Substitutions in a minibinder against a Moorena DUF3224 domain-containing protein

A phenylalanine on a β-strand marked the site studied on the DUF3224 domain-containing protein from Moorena, a surface of hydrophobic and polar strand residues bordered by a glutamate-bearing loop. Variants of a 70-residue minibinder were ranked against it. All structures and outcomes came from computation, and none was measured.

Target sequence: MPQQIIYALQFSGQAIPQNDQGTVLKATTHAPSSSITSVVKQGVDAQIQTVEGGVAQFSSTVEFLTDNTFTESGTITFGQGNSLRFGTVGQGAIGPSPEEGVSHGVVSWRLIKGTGVFENARGFITSNFTVGAEGEVTDNQFGVIYLM

Starting binder sequence: MKYDYYFESKGDYQLYGMSVKDLDGESVYFFAVEDKKTKTLHLLVVETDDEEEVEKAFEKAKKLLEKLAQ

This is the structural model for those sequences.
């Protein structure tokens, strides 16, 4: 059986339009190290809190297909030659949130390729994010990674 | 399924849910309650195709949201 990793990271940063129409954006975010406290019986019931340590870097290109749907592809790097490359499963979706000026979105990614410790990694990551009026991104990423 | 893309906000707390398929095609559900002030996430992960188990996890996350946000 391949090794299974529950992936959970909180990223923050900016999304910046790359064209005048605002239909292509570059997202650049980062996530600090986390600690996990859990009791595991059937699945994971965990508390995740940011701690001092290494920082994951995230970069993606977002292309809107409609006002509310998009594709996204990009790379997550963990330093020391360790990275994951991903693309969208289906389409992402974005729309208004209960907070004025803040949009909420979701998207699922398939892991395409990895490097370093993630060479031959497979799996999926889901992203649940908000975008503020000035392009402020908060992105909660959860997934399952298999080290083949 | 209604838990695949779930989002609810209450004060400084957010509850959201998402799912993916694992390599064997079984669903993995994530329910998270975020405390935005402390940057703490409470994460429940359930790998199952049993809707009753998913609903139990969702109700647990929902109760936590209500408790924290009171």
């Amino acid at each position: 059986m391949p090794q299974q990793i529950i992936y959970a990271l909180q990223f923050s940063g900016q999304a910046i339009p790359q064209n005048d129409q605002g239909t292509v954006l570059k997202a650049t975010t980062h996530a600090p190290s986390s600690s996990i406290t859990s009791v595991v019986k059937q699945g994971v019931d965990a508390q995740i809190q940011t701690v001092e340590g290494g920082v994951a870097q995230f970069s993606s290109t977002v292309e809107f297909l409609t006002d509310n749907t998009f594709t996204e592809s990009g790379t997550i790097t963990f330093g020391q030659g360790n990275s994951l490359r991903f693309g969208t499963v289906g389409q992402g979706a974005i729309g208004p949130s209960p907070e004025e000026g803040v949009s909420h979105g979701v998207v699922s990614w398939r892991l395409i390729k990895g490097t370093g410790v993630f060479e031959n990694a497979r799996g999926f990551i889901t992203s649940n994010f908000t975008v503020g009026a000035e392009g402020e991104v908060t992105d909660n990423q959860f997934g399952v990674i298999y080290l083949m | 399924m209604k838990y695949d893309y779930y989002f609810e906000s209450k004060g400084d707390y957010q509850l959201y849910g998402m799912s993916v398929k694992d390599l064997d095609g079984e669903s993995v559900y994530f329910f998270a309650v975020e405390d935005k002030k402390t940057k703490t996430l409470h994460l429940l992960v359930v790998e199952t195709d049993d809707e009753e188990e998913v609903e139990k996890a969702f109700e647990k996350a929902k109760k936590l949201l209500e408790k924290l946000a009171q």

In the starting model, four binder strands met the site, with binder Tyr16, Phe30, Ala32 and Leu43 gathered around that phenylalanine, target Phe142. All substitutions below were in the binder.

Trial 1 made Q14R on strand 2, where Gln14 had no steady contact with the target. Predicted affinity was much higher, and the substitution was carried forward. Arg14 formed a salt bridge with target Glu99 and a hydrogen bond to target Thr130, while binder Ser9 also gained a hydrogen bond to the glutamate. The long, positive side chain probably anchored the acidic loop as glutamine could not.

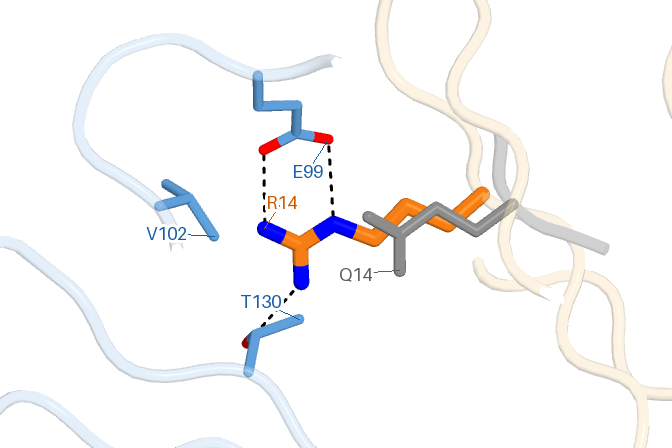
Q14R beside target Glu99, Val102 and Thr130, with the old side chain gray, the new one orange and target residues blue. The close-ups each come from a single predicted structure, whose polar contacts are dashed; some don't hold up in repeat predictions, and the text doesn't count them.

Trial 2 tested S9V on strand 1, replacing the serine that hydrogen-bonded to target Glu99. The change was predicted to be tolerated, with no clear gain, and was not kept. Val9 still lay against the glutamate, although the hydrogen bond and a salt bridge from binder Lys36 were gone. Both seemed dispensable in this background.

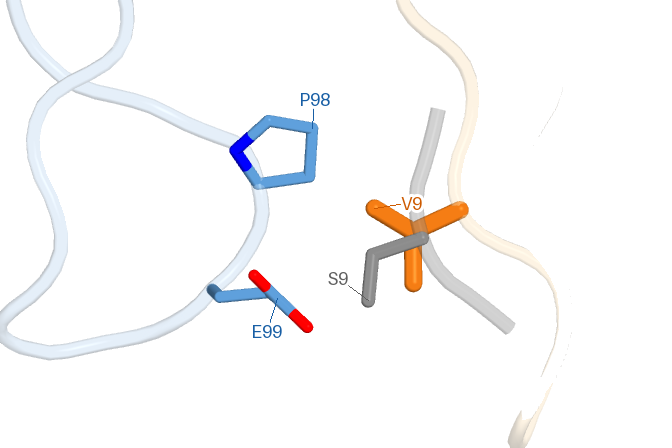
S9V beside target Pro98 and Glu99.

Trial 3 combined M18I on strand 2 with E34D on strand 3. Met18 had rested on target Thr126, Asn128 and Phe142, and Glu34 had hydrogen-bonded to target Gln10. The pair came out far behind the best design so far in the prediction. Ile18 no longer reached Asn128, whereas Asp34 kept the bond to Gln10. Branching at 18 or shortening at 34 may have spoiled the fit, but their effects could not be separated.

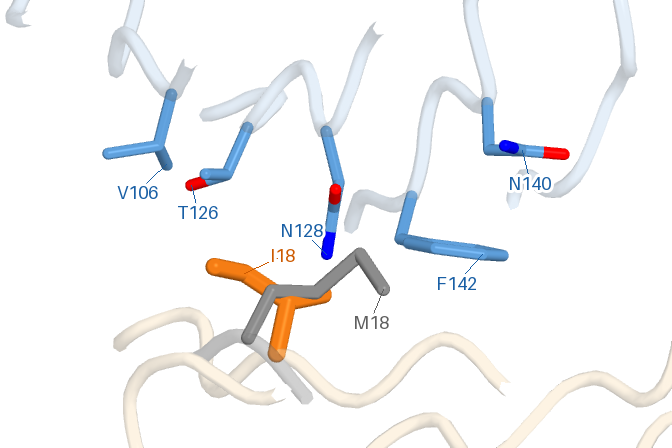
M18I near target Thr126, Asn128 and Phe142.

Trial 4 introduced V20I on strand 2, where valine touched target Phe124, Thr126 and Gly143. Predicted affinity was about the same, so valine stayed. Isoleucine preserved those contacts and reached target Val144 as well, suggesting that the patch had room for a larger group but little use for it.

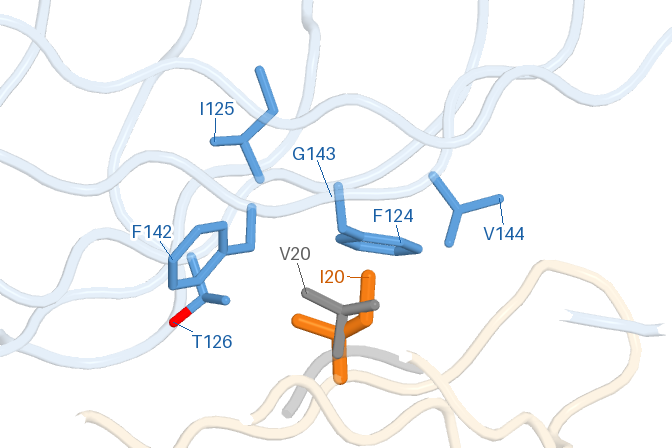
V20I among target Phe124, Thr126, Gly143 and Val144.

Trial 5 paired R14E with L23F. Arg14 had engaged target Glu99 and Thr130, while Leu23, in a binder loop, met target Tyr146 through packing and a backbone hydrogen bond. The combination was computed to be strongly unfavorable. The binder could not be placed reliably, leaving its new contacts unknown. Repulsion between Glu14 and target Glu99 was a plausible cause, though the bulkier Phe23 may have contributed.

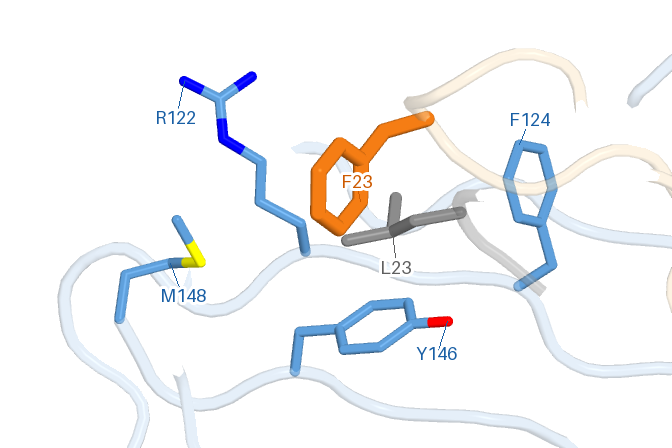
L23F near target Arg122, Phe124, Tyr146 and Met148.

In trial 6, Y16A replaced the strand 2 tyrosine that lay across target Asn128 and Asn140 and hydrogen-bonded to the latter. The variant was far inferior by the score. Alanine touched only Asn128, and its methyl group probably could not cover the surface that the broad ring had occupied.

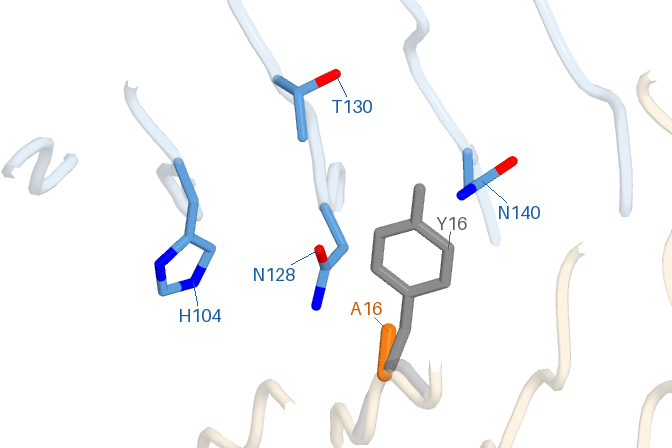
Y16A near target His104, Asn128, Thr130 and Asn140.

Trial 7 joined S9R to K60Y. Ser9 had hydrogen-bonded to target Glu99, and Lys60, on the binder helix, had formed a salt bridge with target Asp45. Predicted affinity was lower. Arg9 made a salt bridge to Glu99, but binder Lys36 lost its own, and Tyr60 merely rested against Asp45. The new charge pair may not have repaid those lost, although neither substitution could be blamed alone.

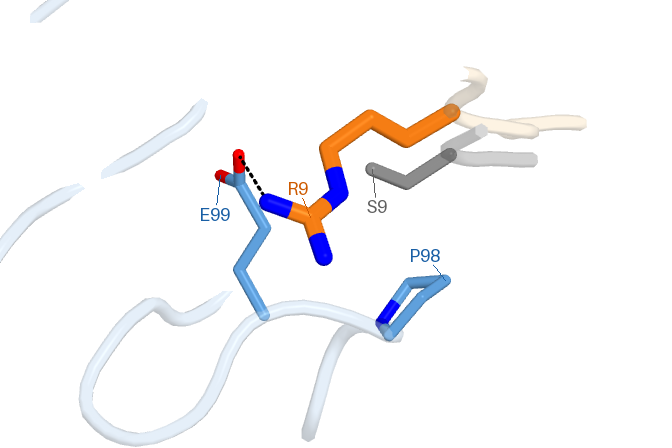
S9R beside target Pro98 and Glu99.

Trial 8 applied E34L to the glutamate that hydrogen-bonded to target Gln10. It was predicted to be severely damaging. Leucine only grazed Gln10, and the salt bridge between binder Lys60 and target Asp45 also disappeared. This polar part of the target apparently suited a side chain capable of hydrogen bonding.

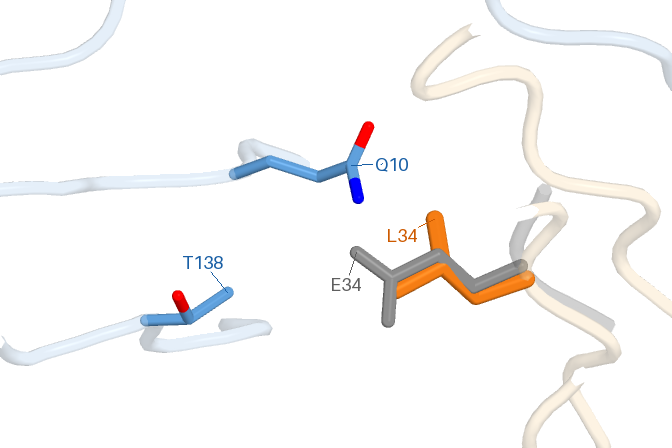
E34L beside target Gln10 and Thr138.

Trial 9 made Y5K on strand 1, where tyrosine leaned on target Val106. The variant came out ahead in the prediction and became the best design so far, now carrying Q14R and Y5K. Lysine touched the same valine, presumably through the hydrocarbon part of its side chain. The contacts did not explain the gain.

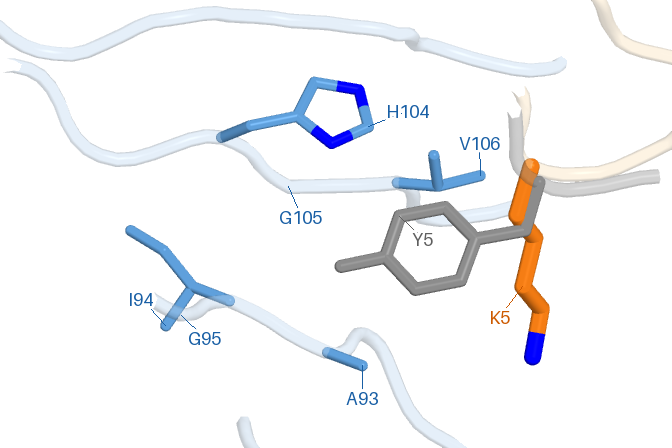
Y5K near target His104, Gly105 and Val106.

Trial 10 combined Y16T with K36R. Tyr16 had covered target Asn128 and Asn140, and Lys36, in a binder loop, had paired with target Glu99. Predicted affinity was much lower. Arg36 retained the salt bridge, while Thr16 hydrogen-bonded to Asn128 but left Asn140, and contacts along binder strand 1 rearranged. Given the Y16A result, loss of the ring was the likelier cause.

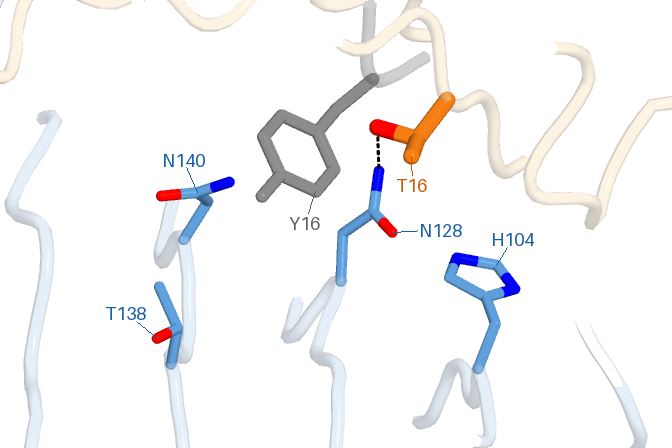
Y16T near target His104, Asn128, Thr138 and Asn140.

Trial 11 tested S9V in the design containing Lys5, where Ser9 still hydrogen-bonded to target Glu99. The substitution was computed to be highly unfavorable, and no dependable model of the complex emerged. The serine's bond may have mattered more without Tyr5, but there were no contacts to confirm this. The contrast with trial 2 suggested that the effect depended on the surrounding sequence.

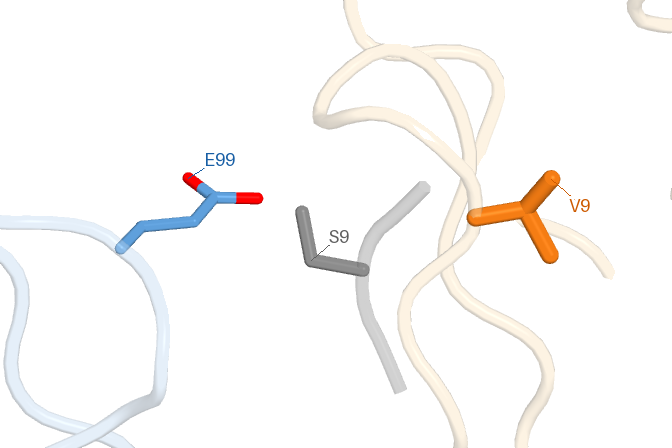
S9V beside target Glu99, with the variant laid onto the earlier design's pose.

In trial 12, R14Y replaced the arginine that linked target Glu99 and Thr130. The variant was inferior by the score. Tyrosine hydrogen-bonded to Glu99 and lay against Thr130, but the salt bridge was lost, as were backbone hydrogen bonds from binder Tyr6 and Gly17 to target Asn128. A neutral donor seemed an incomplete replacement for a positive charge.

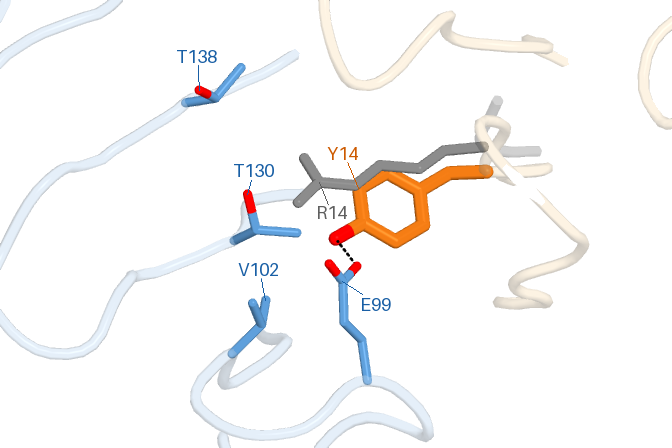
R14Y near target Glu99, Val102, Thr130 and Thr138.

Trial 13 combined S9V with M18S. Ser9 had bonded to target Glu99, and Met18 had contacted target Thr126, Asn128 and Phe142. The pair was predicted to be advantageous, and both substitutions were carried forward. Val9 settled against target Pro98 and Glu99, Ser18 hydrogen-bonded to Thr126 and Asn128, and binder Phe30 gained contact with Thr126. The backbone bonds to Asn128 were lost, along with the contact between binder Tyr16 and target Asn140. Because S9V alone had fared badly in the same background, the gain pointed to M18S, at least alongside Val9. A small hydroxyl probably matched the target's threonine and asparagine better than methionine did.

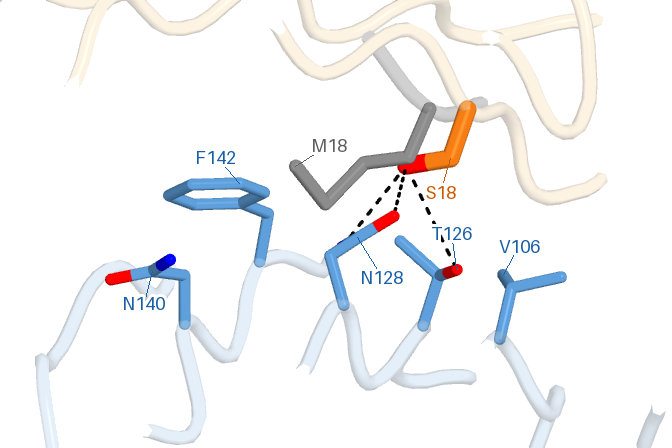
M18S near target Thr126, Asn128 and Phe142.

Trial 14 made V20I in this new background, where valine sat against target Phe124, Ile125 and Thr126. The variant came out level in the prediction and was not kept. Isoleucine exchanged the Ile125 contact for target Gly143 and Val144. As in trial 4, either branched hydrophobic residue appeared adequate.

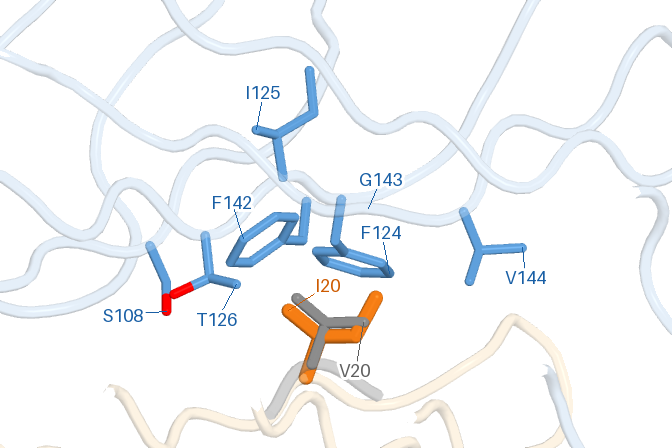
V20I among target Phe124, Ile125, Thr126, Gly143 and Val144.

Trial 15 paired Y16Q with D22M, both on strand 2. Tyr16 had rested on target Asn128, while Asp22 only brushed target Phe124, Val144 and Tyr146. The design fell far behind in the prediction. Gln16 touched Asn128 and hydrogen-bonded to target Asn140, Met22 made only glancing contacts, and binder Val45 parted from target Ile6. A new hydrogen bond again seemed not to compensate for the ring, although D22M may have shared responsibility.

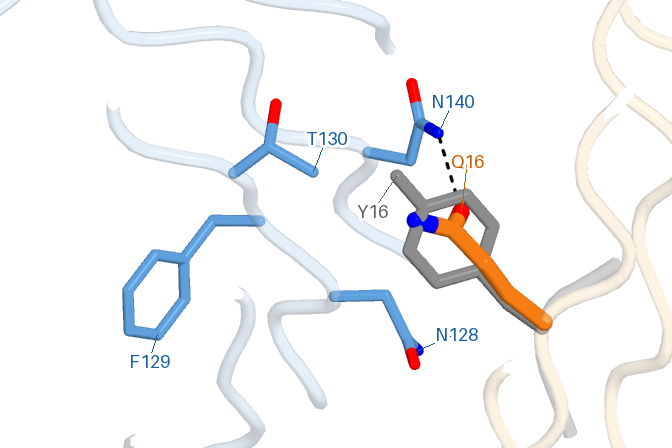
Y16Q near target Asn128, Phe129, Thr130 and Asn140.

Trial 16 introduced A32L on strand 3, where alanine lay against target Phe142. Predicted affinity was far lower than for the best design so far. Leu32 contacted target Asn128 instead, and the binder shifted, pulling its Lys5 off target Val106 and its Phe7 off target Pro98 and His104. There was probably too little room over the phenylalanine for leucine.

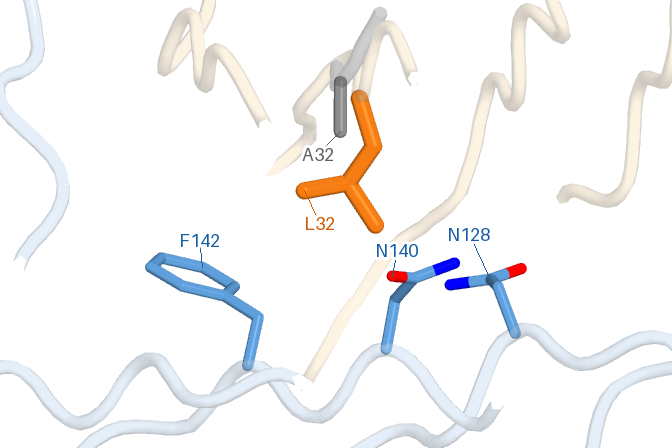
A32L near target Asn128, Asn140 and Phe142.

The best design overall was that of trial 13, carrying Y5K, S9V, Q14R and M18S. Its interface was modelled with confidence, and its predicted affinity was much higher than that of the start.

Final binder sequence: MKYDKYFEVKGDYRLYGSSVKDLDGESVYFFAVEDKKTKTLHLLVVETDDEEEVEKAFEKAKKLLEKLAQ

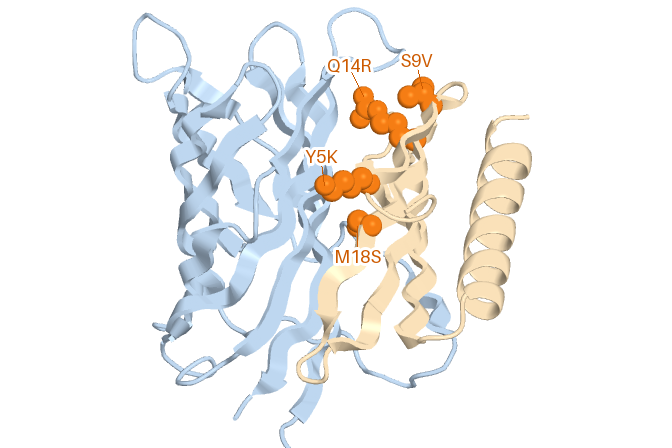
The final complex, with the target pale blue, the binder pale orange and side chains that differ from the start as orange spheres.

The predictions favored a binder that matched each part of this mixed surface. The clearest preferences were for arginine at binder position 14, facing target Glu99 and Thr130, and for the tyrosine ring at 16, over target Asn128. Serine at 18, together with valine at 9, suited target Thr126 and Asn128. Glutamate at 34 offered a hydrogen-bonding partner to target Gln10 or, in the final model, Asn140, and lysine was preferred to tyrosine at 5 for no evident reason.

On the hydrophobic side, the predictions favored a small alanine at binder position 32 against target Phe142, which binder Phe30, Leu41 and Leu43 also contacted, although these were never varied. Position 20 accepted valine or isoleucine. The changes to avoid were removing the positive charge at 14 or the ring at 16, adding bulk at 32, making 34 hydrophobic, and placing valine at 9 while both Lys5 and Met18 were present in the binder.